# Nanobody substitutions against a bacterial ASCH domain-containing protein

Target, a bacterial ASCH domain-containing protein: MKQATSPSVWWFEKNKEELPKVGDIAIVTDWNGNPKAIIRTTKVEIVKYKDITPEYAQLEGEGNKTLEYWKKVHWDYYTEEMNKFGEKPNEEMKIVCEYFETIW

Starting nanobody (VHH) binder: QVQLQESGGGLVQPGGSLRLSCAASGSDFILLSNGWYRQPPGKQREWVATIKSSGSTKYADSVKGRFAISRDNAKNTVYLQMNDLKPEDTAVYYCNARDLYGPSWGQGTQVTVSS

Predicted structure:
Amino acid sequence: MKQATSPSVWWFEKNKEELPKVGDIAIVTDWNGNPKAIIRTTKVEIVKYKDITPEYAQLEGEGNKTLEYWKKVHWDYYTEEMNKFGEKPNEEMKIVCEYFETIW
Amino acid sequence: QVQLQESGGGLVQPGGSLRLSCAASGSDFILLSNGWYRQPPGKQREWVATIKSSGSTKYADSVKGRFAISRDNAKNTVYLQMNDLKPEDTAVYYCNARDLYGPSWGQGTQVTVSS
């Protein structure tokens, strides 16, 4: 089960948004607006891309839950996202490790 | 995987209005938020507005009071109502949909504001 998400600090800066805070509530819906989950942020850590750990990759729970998989998919994700704005990722970029629990 | 399609762009005179639509299709999408972005000629893509699944909205300063983002859940469609359009609003407008895995983007619709 996915228990964290890893947006870049860059994304929040581009969207002029405050970083997530512990206690934040988000409603996750299907495209028709039917609620599918309510999540609560339990921890927020800022970690450089190069410093992401195997333990974090396992906890985030994507794919085979390995660090190798995490790095491949997230590098591709940040590359695609940032290229739309004329920018490129790098190993020193800051990642928001946003931990959450499903409360509904 | 969700597919997004923008529509409603066109040529409009300064002071005019347009409503952009972003229709979603696909399956198994878990939504956190939708957004509108724009890329003016010769410039990088910039953020315009966001609507969270809760209904909460936020706008770039340059469009506050003139643009309104909204969502029609029954139609799987996000809208951007653009009023009091100015030449500087000329751009290709892109919508996105964000879930826990990241954003999906549409192909864009051209908005041109000229006299």

Numbering runs sequentially along each chain, without an antibody scheme. The site spans target helices (Trp11, Asn15, Tyr77, Phe85), strands (Ile27 to Thr29, Phe100) and loops (Lys2, Thr5, Trp31), and is contacted by the binder's CDRs and framework. All structures and outcomes here are computed, not measured. Each variant is built on and compared with the baseline, the best design up to that point.

## 1. Leu32Phe/Ser53Asn/Tyr101Asp

Binder Leu32 (CDR1) grazes target Ala26 and Val28, Ser53 (CDR2) hydrogen-bonds to the target Ile27 backbone, and Tyr101 (CDR3) rests against target Lys2 and Glu62. Assessed for binding, the variant is predicted to be stronger than the start and becomes the baseline.

The pose shifts. Phe32 settles against target Ala26, Asn53 makes only light contact, and Asp101 forms a salt bridge with target Lys2, despite nearby Glu62. Binder Asp28 also pairs with target Lys36. Added packing and charge pairing may help, but no substitution is isolated.

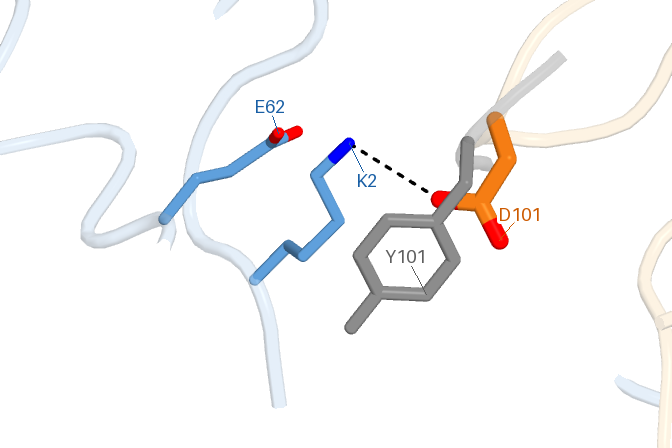
Tyr101Asp beside target Lys2 and Glu62, with the old side chain gray, the new one orange and target residues blue. The close-ups each come from a single predicted structure, whose polar contacts are dashed; some don't hold up in repeat predictions, and the text doesn't count them.

## 2. Arg98Lys/Leu100Ile

In CDR3, Arg98 contacts target Phe12 and forms a salt bridge with Glu17. Binder Leu100 lies against target Lys2, Thr5 and Phe100, its backbone bonding to Lys2 and Thr5. Carrying these substitutions, the binder is predicted to bind far worse.

Lys98 meets target Trp11 without the salt bridge, and Ile100 loses target Lys2. Lysine's shorter reach or isoleucine's branching near the backbone could be responsible.

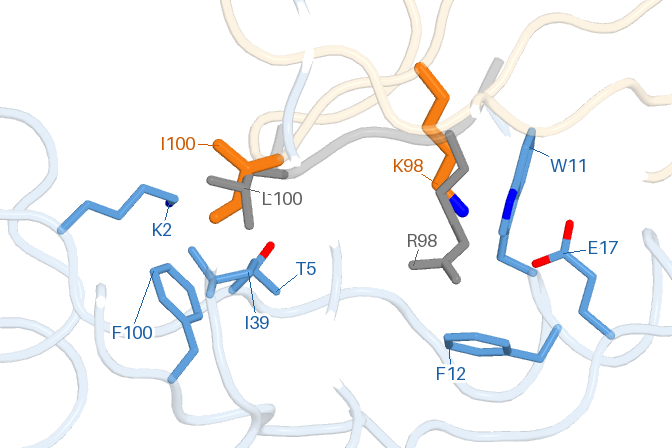
Arg98Lys and Leu100Ile with target Lys2, Thr5, Trp11, Phe12, Glu17 and Phe100.

## 3. Thr50Asp/Leu100Ile

Thr50 (CDR2) hydrogen-bonds to the side chain and backbone of target Asn15, while binder Leu100 meets target Lys2, Thr5 and Phe100. This sequence is expected to bind much more loosely.

No reliable complex is modelled. A carboxylate near target Glu17 may be unfavorable, but Leu100Ile, shared with variant 2, could also explain the result.

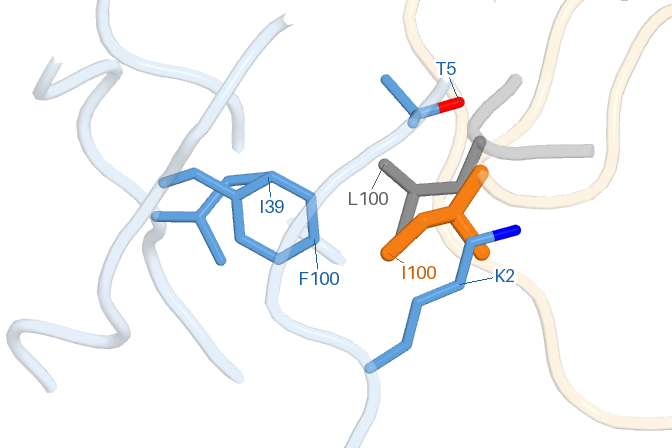
Leu100Ile with target Lys2, Thr5, Ile39 and Phe100.

## 4. Asp28Ile

Asp28 (CDR1) contacts target Asp30 and forms a salt bridge with Lys36. The substitution is roughly neutral for predicted binding and is not retained.

Ile28 only brushes target Thr29, Asp30 and Trp31, so the salt bridge appears dispensable.

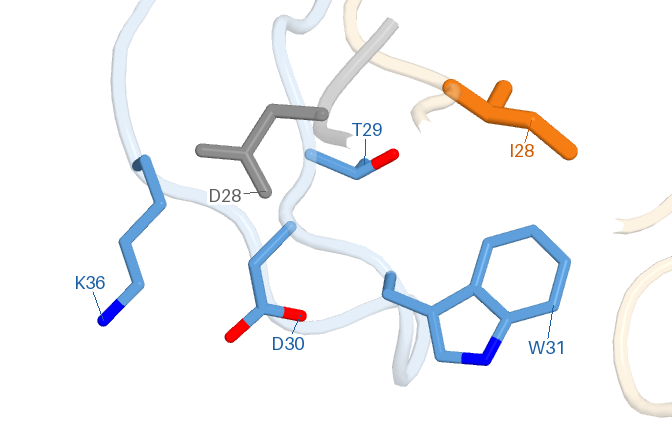
Asp28Ile with target Thr29, Asp30, Trp31 and Lys36.

## 5. Phe32His/Ser33Thr/Leu100Met

Binder Phe32 rests on target Ala26, Ser33 (CDR1) hydrogen-bonds to target Asn15 and Glu17, and Leu100 adjoins target Lys2, Thr5 and Phe100. The variant's computed binding is weaker than the baseline's.

His32 has no stable partner, and Thr33 touches target Glu17 but forfeits the hydrogen bonds. Met100 preserves much of leucine's contact, which tentatively implicates the CDR1 changes.

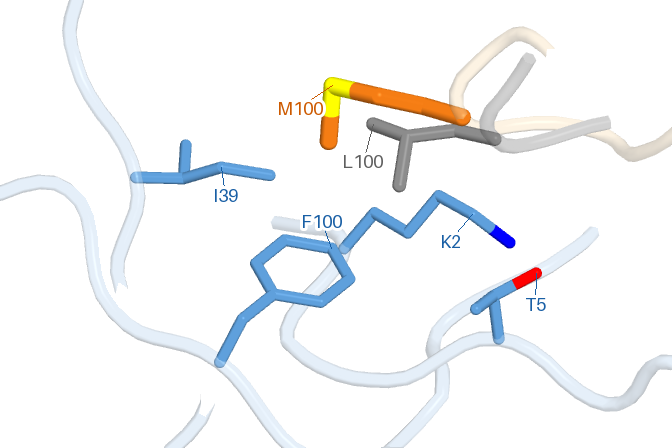
Leu100Met with target Lys2, Thr5, Ile39 and Phe100.

## 6. Phe29Tyr/Ser33Lys

Phe29 (CDR1) makes a backbone-to-backbone hydrogen bond with target Thr29, and binder Ser33 bonds to target Asn15 and Glu17. With both replaced, the binder is predicted to bind far worse.

Its placement on the target is uncertain. Lysine may be too long for serine's polar niche, although an effect of tyrosine's hydroxyl cannot be excluded.

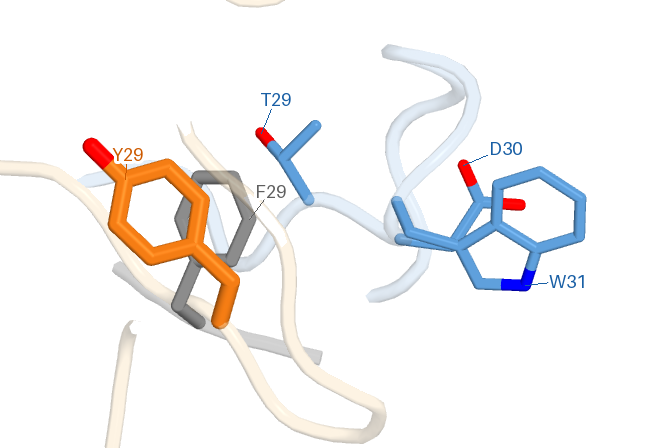
Phe29Tyr, laid onto the baseline pose, with target Thr29, Asp30 and Trp31.

## 7. Thr50His

Binder Thr50 hydrogen-bonds to the side chain and backbone of target Asn15. The sequence containing histidine is expected to bind more loosely.

His50 keeps the backbone bond and reaches target Lys16, but both it and binder Ser33 lack a bond to the Asn15 side chain. A small, neutral hydroxyl residue probably fits this network better, consistent with variant 3.

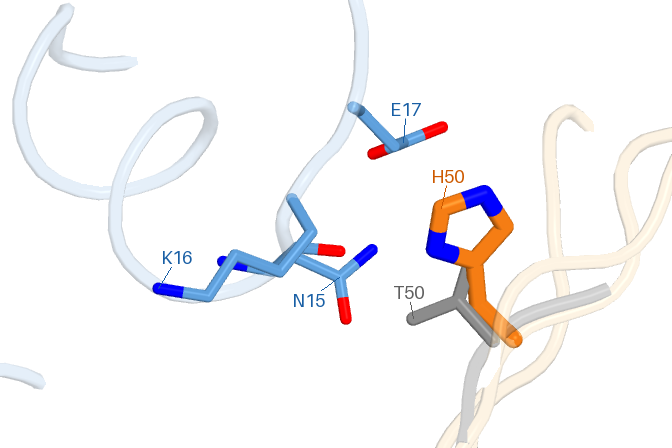
Thr50His with target Asn15, Lys16 and Glu17.

## 8. Ile30Val

Ile30 (CDR1) sits against target Ile27, Val28 and Ile39. The substitution is an upgrade to predicted binding and enters the baseline.

Of those partners, Val30 keeps only Val28, so the contacts do not explain the gain. The smaller side chain may relieve crowding.

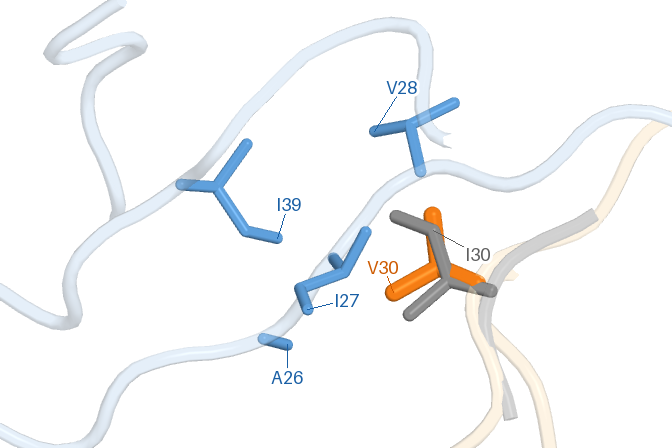
Ile30Val with target Ala26, Ile27, Val28 and Ile39.

## 9. Gly26Phe/Phe29Asn/Pro103Trp

In CDR1, Gly26 skims target Trp31 and Phe29 bonds to the target Thr29 backbone. Pro103 (CDR3) contacts target Trp11, Tyr77 and Glu81. Modelled binding of this variant is much weaker.

Phe26 reaches target Asn32 and Trp103 hydrogen-bonds to target Tyr77, but Asn29 loses the backbone pairing and binder Ser33 releases target Glu17. A disturbed CDR1 may outweigh the new contacts.

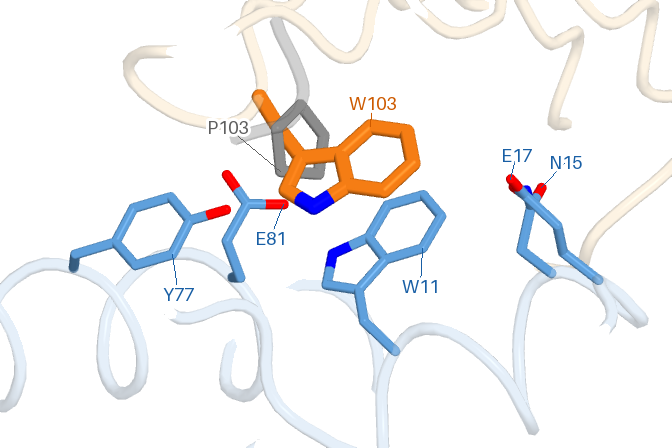
Pro103Trp with target Trp11, Asn15, Glu17, Tyr77 and Glu81.

## 10. Phe29Gln/Leu100Pro/Asp101Leu

The backbones of binder Phe29 and Leu100 bond to target Thr29 and Thr5, respectively, and Asp101 pairs with target Lys2. Carrying all three substitutions, the binder is predicted to bind far worse.

No dependable pose emerges. Proline lacks a backbone NH, leucine cannot form a salt bridge, and glutamine removes an aromatic ring; any of these could contribute.

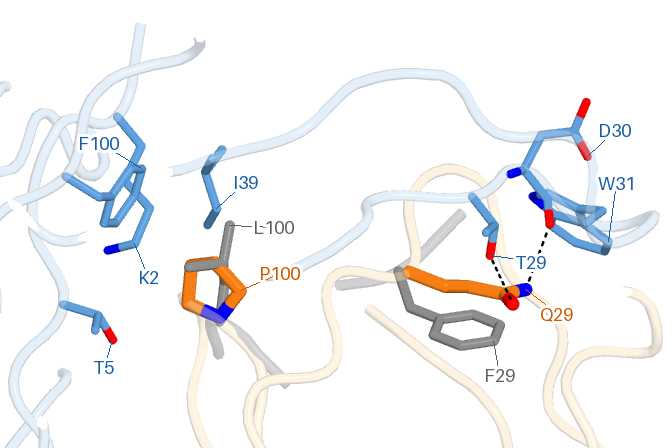
Phe29Gln and Leu100Pro with target Lys2, Thr5, Thr29, Asp30, Trp31 and Phe100.

## 11. Asp28Tyr/Phe32Leu

Binder Asp28 contacts target Asp30 and Lys36, and Phe32 lies on target Ala26. This sequence is expected to bind more loosely.

Tyr28 and Leu32 only graze target Trp31 and Ala26, respectively, and binder Thr50 loses a bond to target Asn15. Since position 28 tolerates isoleucine, reduced packing at 32 is the likelier cause, though it is not isolated.

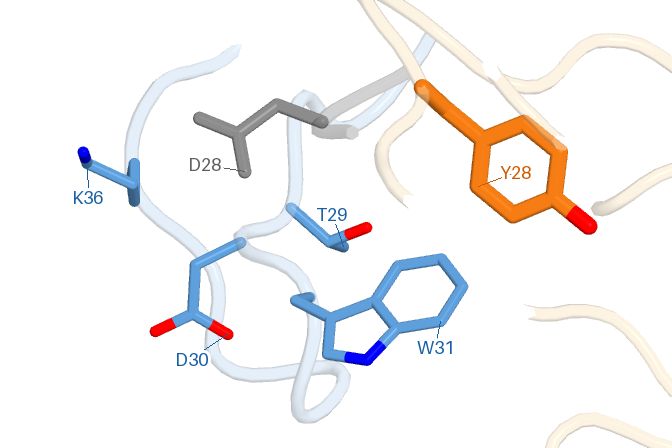
Asp28Tyr with target Thr29, Asp30, Trp31 and Lys36.

## 12. Lys52Arg/Pro103Leu

Lys52 (CDR2) lies against target Glu17, and binder Pro103 against target Trp11, Tyr77 and Glu81. Together the substitutions improve predicted binding, and both join the baseline.

Arg52 adds a salt bridge to target Glu17. Leu103 contacts target Trp11 and Glu81 while its backbone bonds to Tyr77. Arginine's longer reach and leucine's nonpolar surface are both plausible contributors.

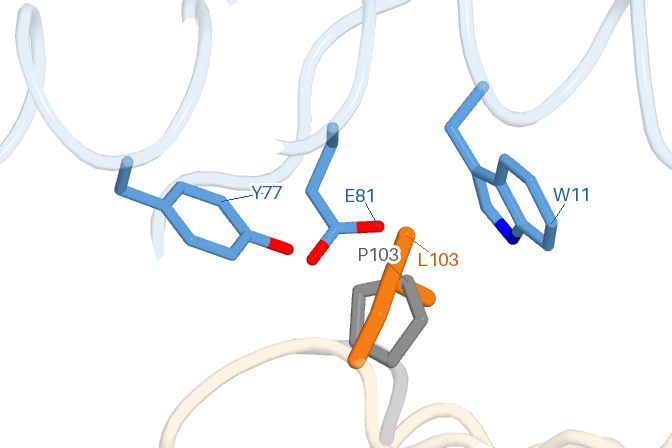
Pro103Leu with target Trp11, Tyr77 and Glu81.

## 13. Asp28Ile/Asn53Ser/Leu103Pro

Binder Asp28 pairs with target Lys36, Asn53 bonds to the target Ile25 backbone, and Leu103 meets target Trp11, Tyr77 and Glu81. The variant is computed to bind much less strongly.

Ile28 lies against target Thr29 and Asp30, Ser53 has no lasting contact, and Pro103 keeps leucine's partners. Asp28Ile alone is neutral on an earlier baseline, so the reversions are more suspect, particularly the loss of asparagine's hydrogen bond.

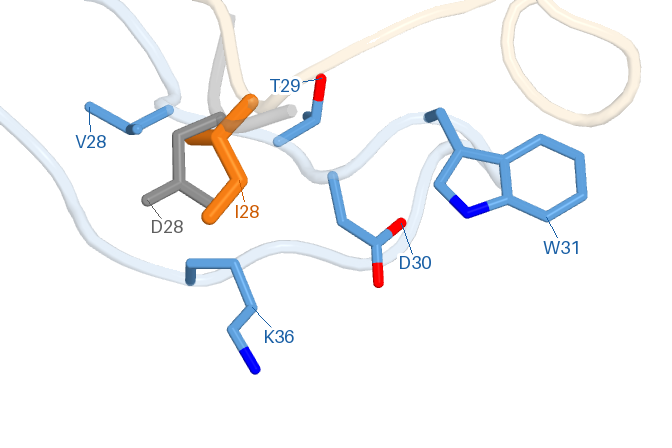
Asp28Ile with target Val28, Thr29, Asp30, Trp31 and Lys36.

## 14. Arg98Met

Binder Arg98 rests on target Phe12 and pairs with Glu17. Carrying methionine instead, the binder is predicted to bind far worse.

The complex cannot be modelled with confidence. Methionine is long but uncharged, suggesting that packing is insufficient here. Together with variant 2, this points to a need for arginine's guanidinium group.

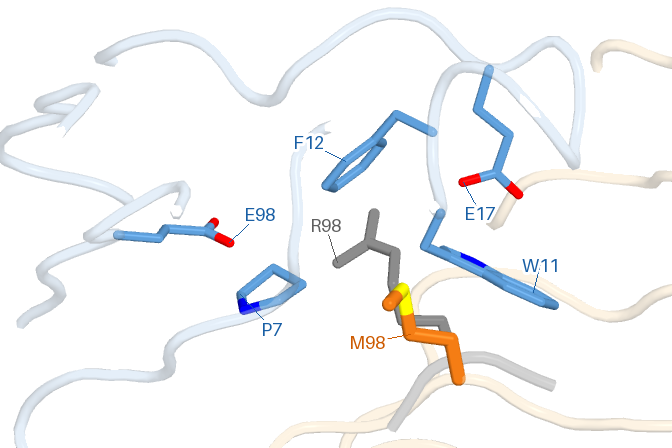
Arg98Met with target Pro7, Trp11, Phe12, Glu17 and Glu98.

## 15. Phe32Gly/Arg98Pro

Binder Phe32 covers target Ala26 and Ile39, and Arg98 engages target Phe12 and Glu17. This sequence is expected to bind much more loosely.

No trustworthy binding geometry results. Losing Arg98 may suffice, as in variant 14, while glycine also removes nonpolar packing and proline constrains CDR3.

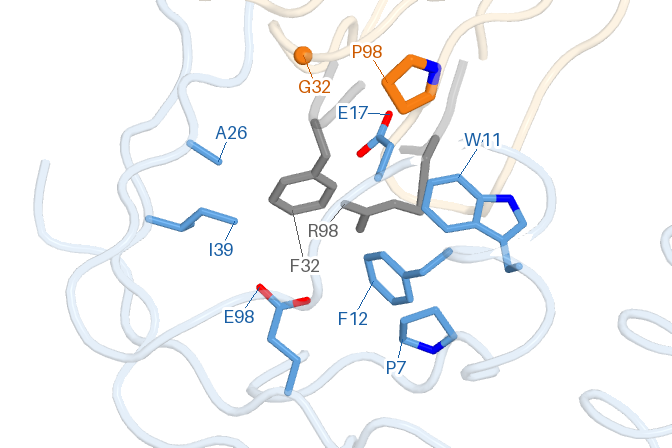
Phe32Gly and Arg98Pro with target Trp11, Phe12, Glu17, Ala26 and Ile39.

## 16. Asp28Arg/Gly102Lys

Binder Asp28 pairs with target Lys36, and Gly102 (CDR3) lightly touches target Tyr77. The combination is a downgrade to predicted binding.

Arg28 contacts target Val28 and Lys102 lies along target Tyr77, but binder Arg52 loses its salt bridge and Leu100 its bond to target Lys2. Repulsion from target Lys36 or reduced CDR3 flexibility could be responsible.

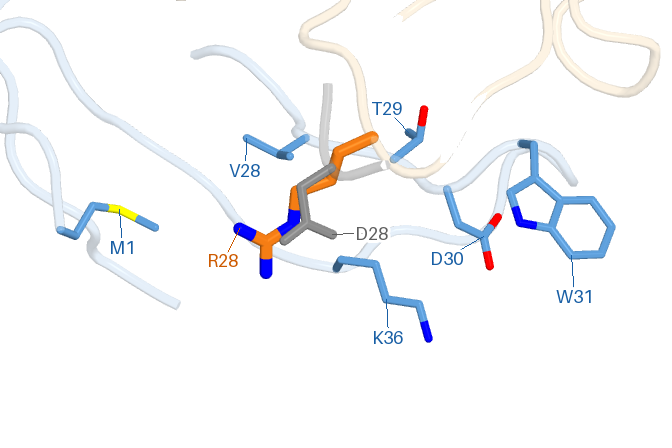
Asp28Arg with target Val28, Thr29, Asp30, Trp31 and Lys36.

## 17. Asp28Phe

Binder Asp28 again starts in a salt bridge with target Lys36. The variant is predicted to bind about as strongly as the baseline and is not retained.

The Phe28 backbone bonds to target Thr29, and neighboring CDR1 contacts rearrange. As with isoleucine, the salt bridge seems unnecessary.

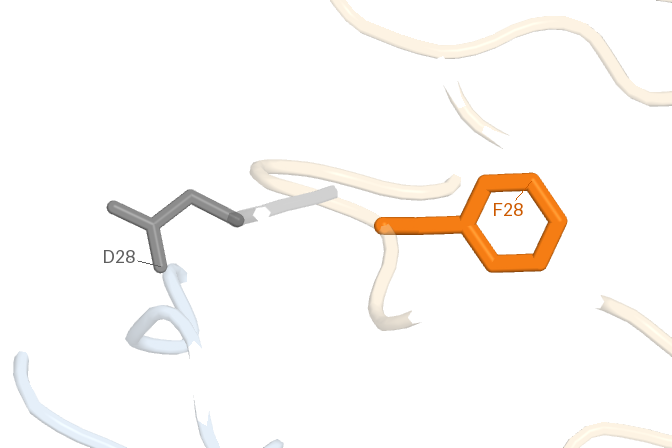
Asp28Phe, with the old binder laid onto the new pose and no target residue close enough to draw.

## Final design

The best design is variant 12: QVQLQESGGGLVQPGGSLRLSCAASGSDFVLFSNGWYRQPPGKQREWVATIRNSGSTKYADSVKGRFAISRDNAKNTVYLQMNDLKPEDTAVYYCNARDLDGLSWGQGTQVTVSS

It carries Ile30Val/Leu32Phe/Lys52Arg/Ser53Asn/Tyr101Asp/Pro103Leu. Its interface is confidently modelled, and its predicted binding is far better than that of the start.

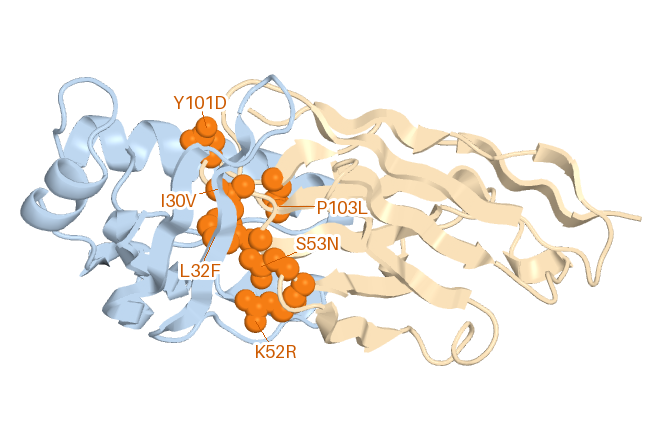
The final complex, with the target pale blue, the binder pale orange and side chains that differ from the start as orange spheres.

## What the target favors

The predictions favor a polar network around target Asn15 and Glu17. Single substitutions support binder Arg98 for its salt bridge and Thr50 for its compact hydroxyl side chain. Ser33 and Arg52 complete the network, with evidence only from combined changes.

Along the target strands, the predictions favor a small nonpolar valine at binder position 30 and, less directly, an aromatic Phe32 over target Ala26 and Ile39. Binder Phe29 and Asn53 supply hydrogen bonds to the target backbone. In CDR3, the favored combination has Leu100 against target Phe100, acidic Asp101 beside target Lys2, and Leu103 against target Trp11, which framework Tyr37 and Trp105 also contact.

Binder position 28 accepts isoleucine or phenylalanine without predicted gain. The predictions argue most clearly against removing Arg98 or placing histidine at 50. Replacements of binder Phe29, Phe32, Ser33 and Leu100 also warrant caution, although each is tested only alongside other changes.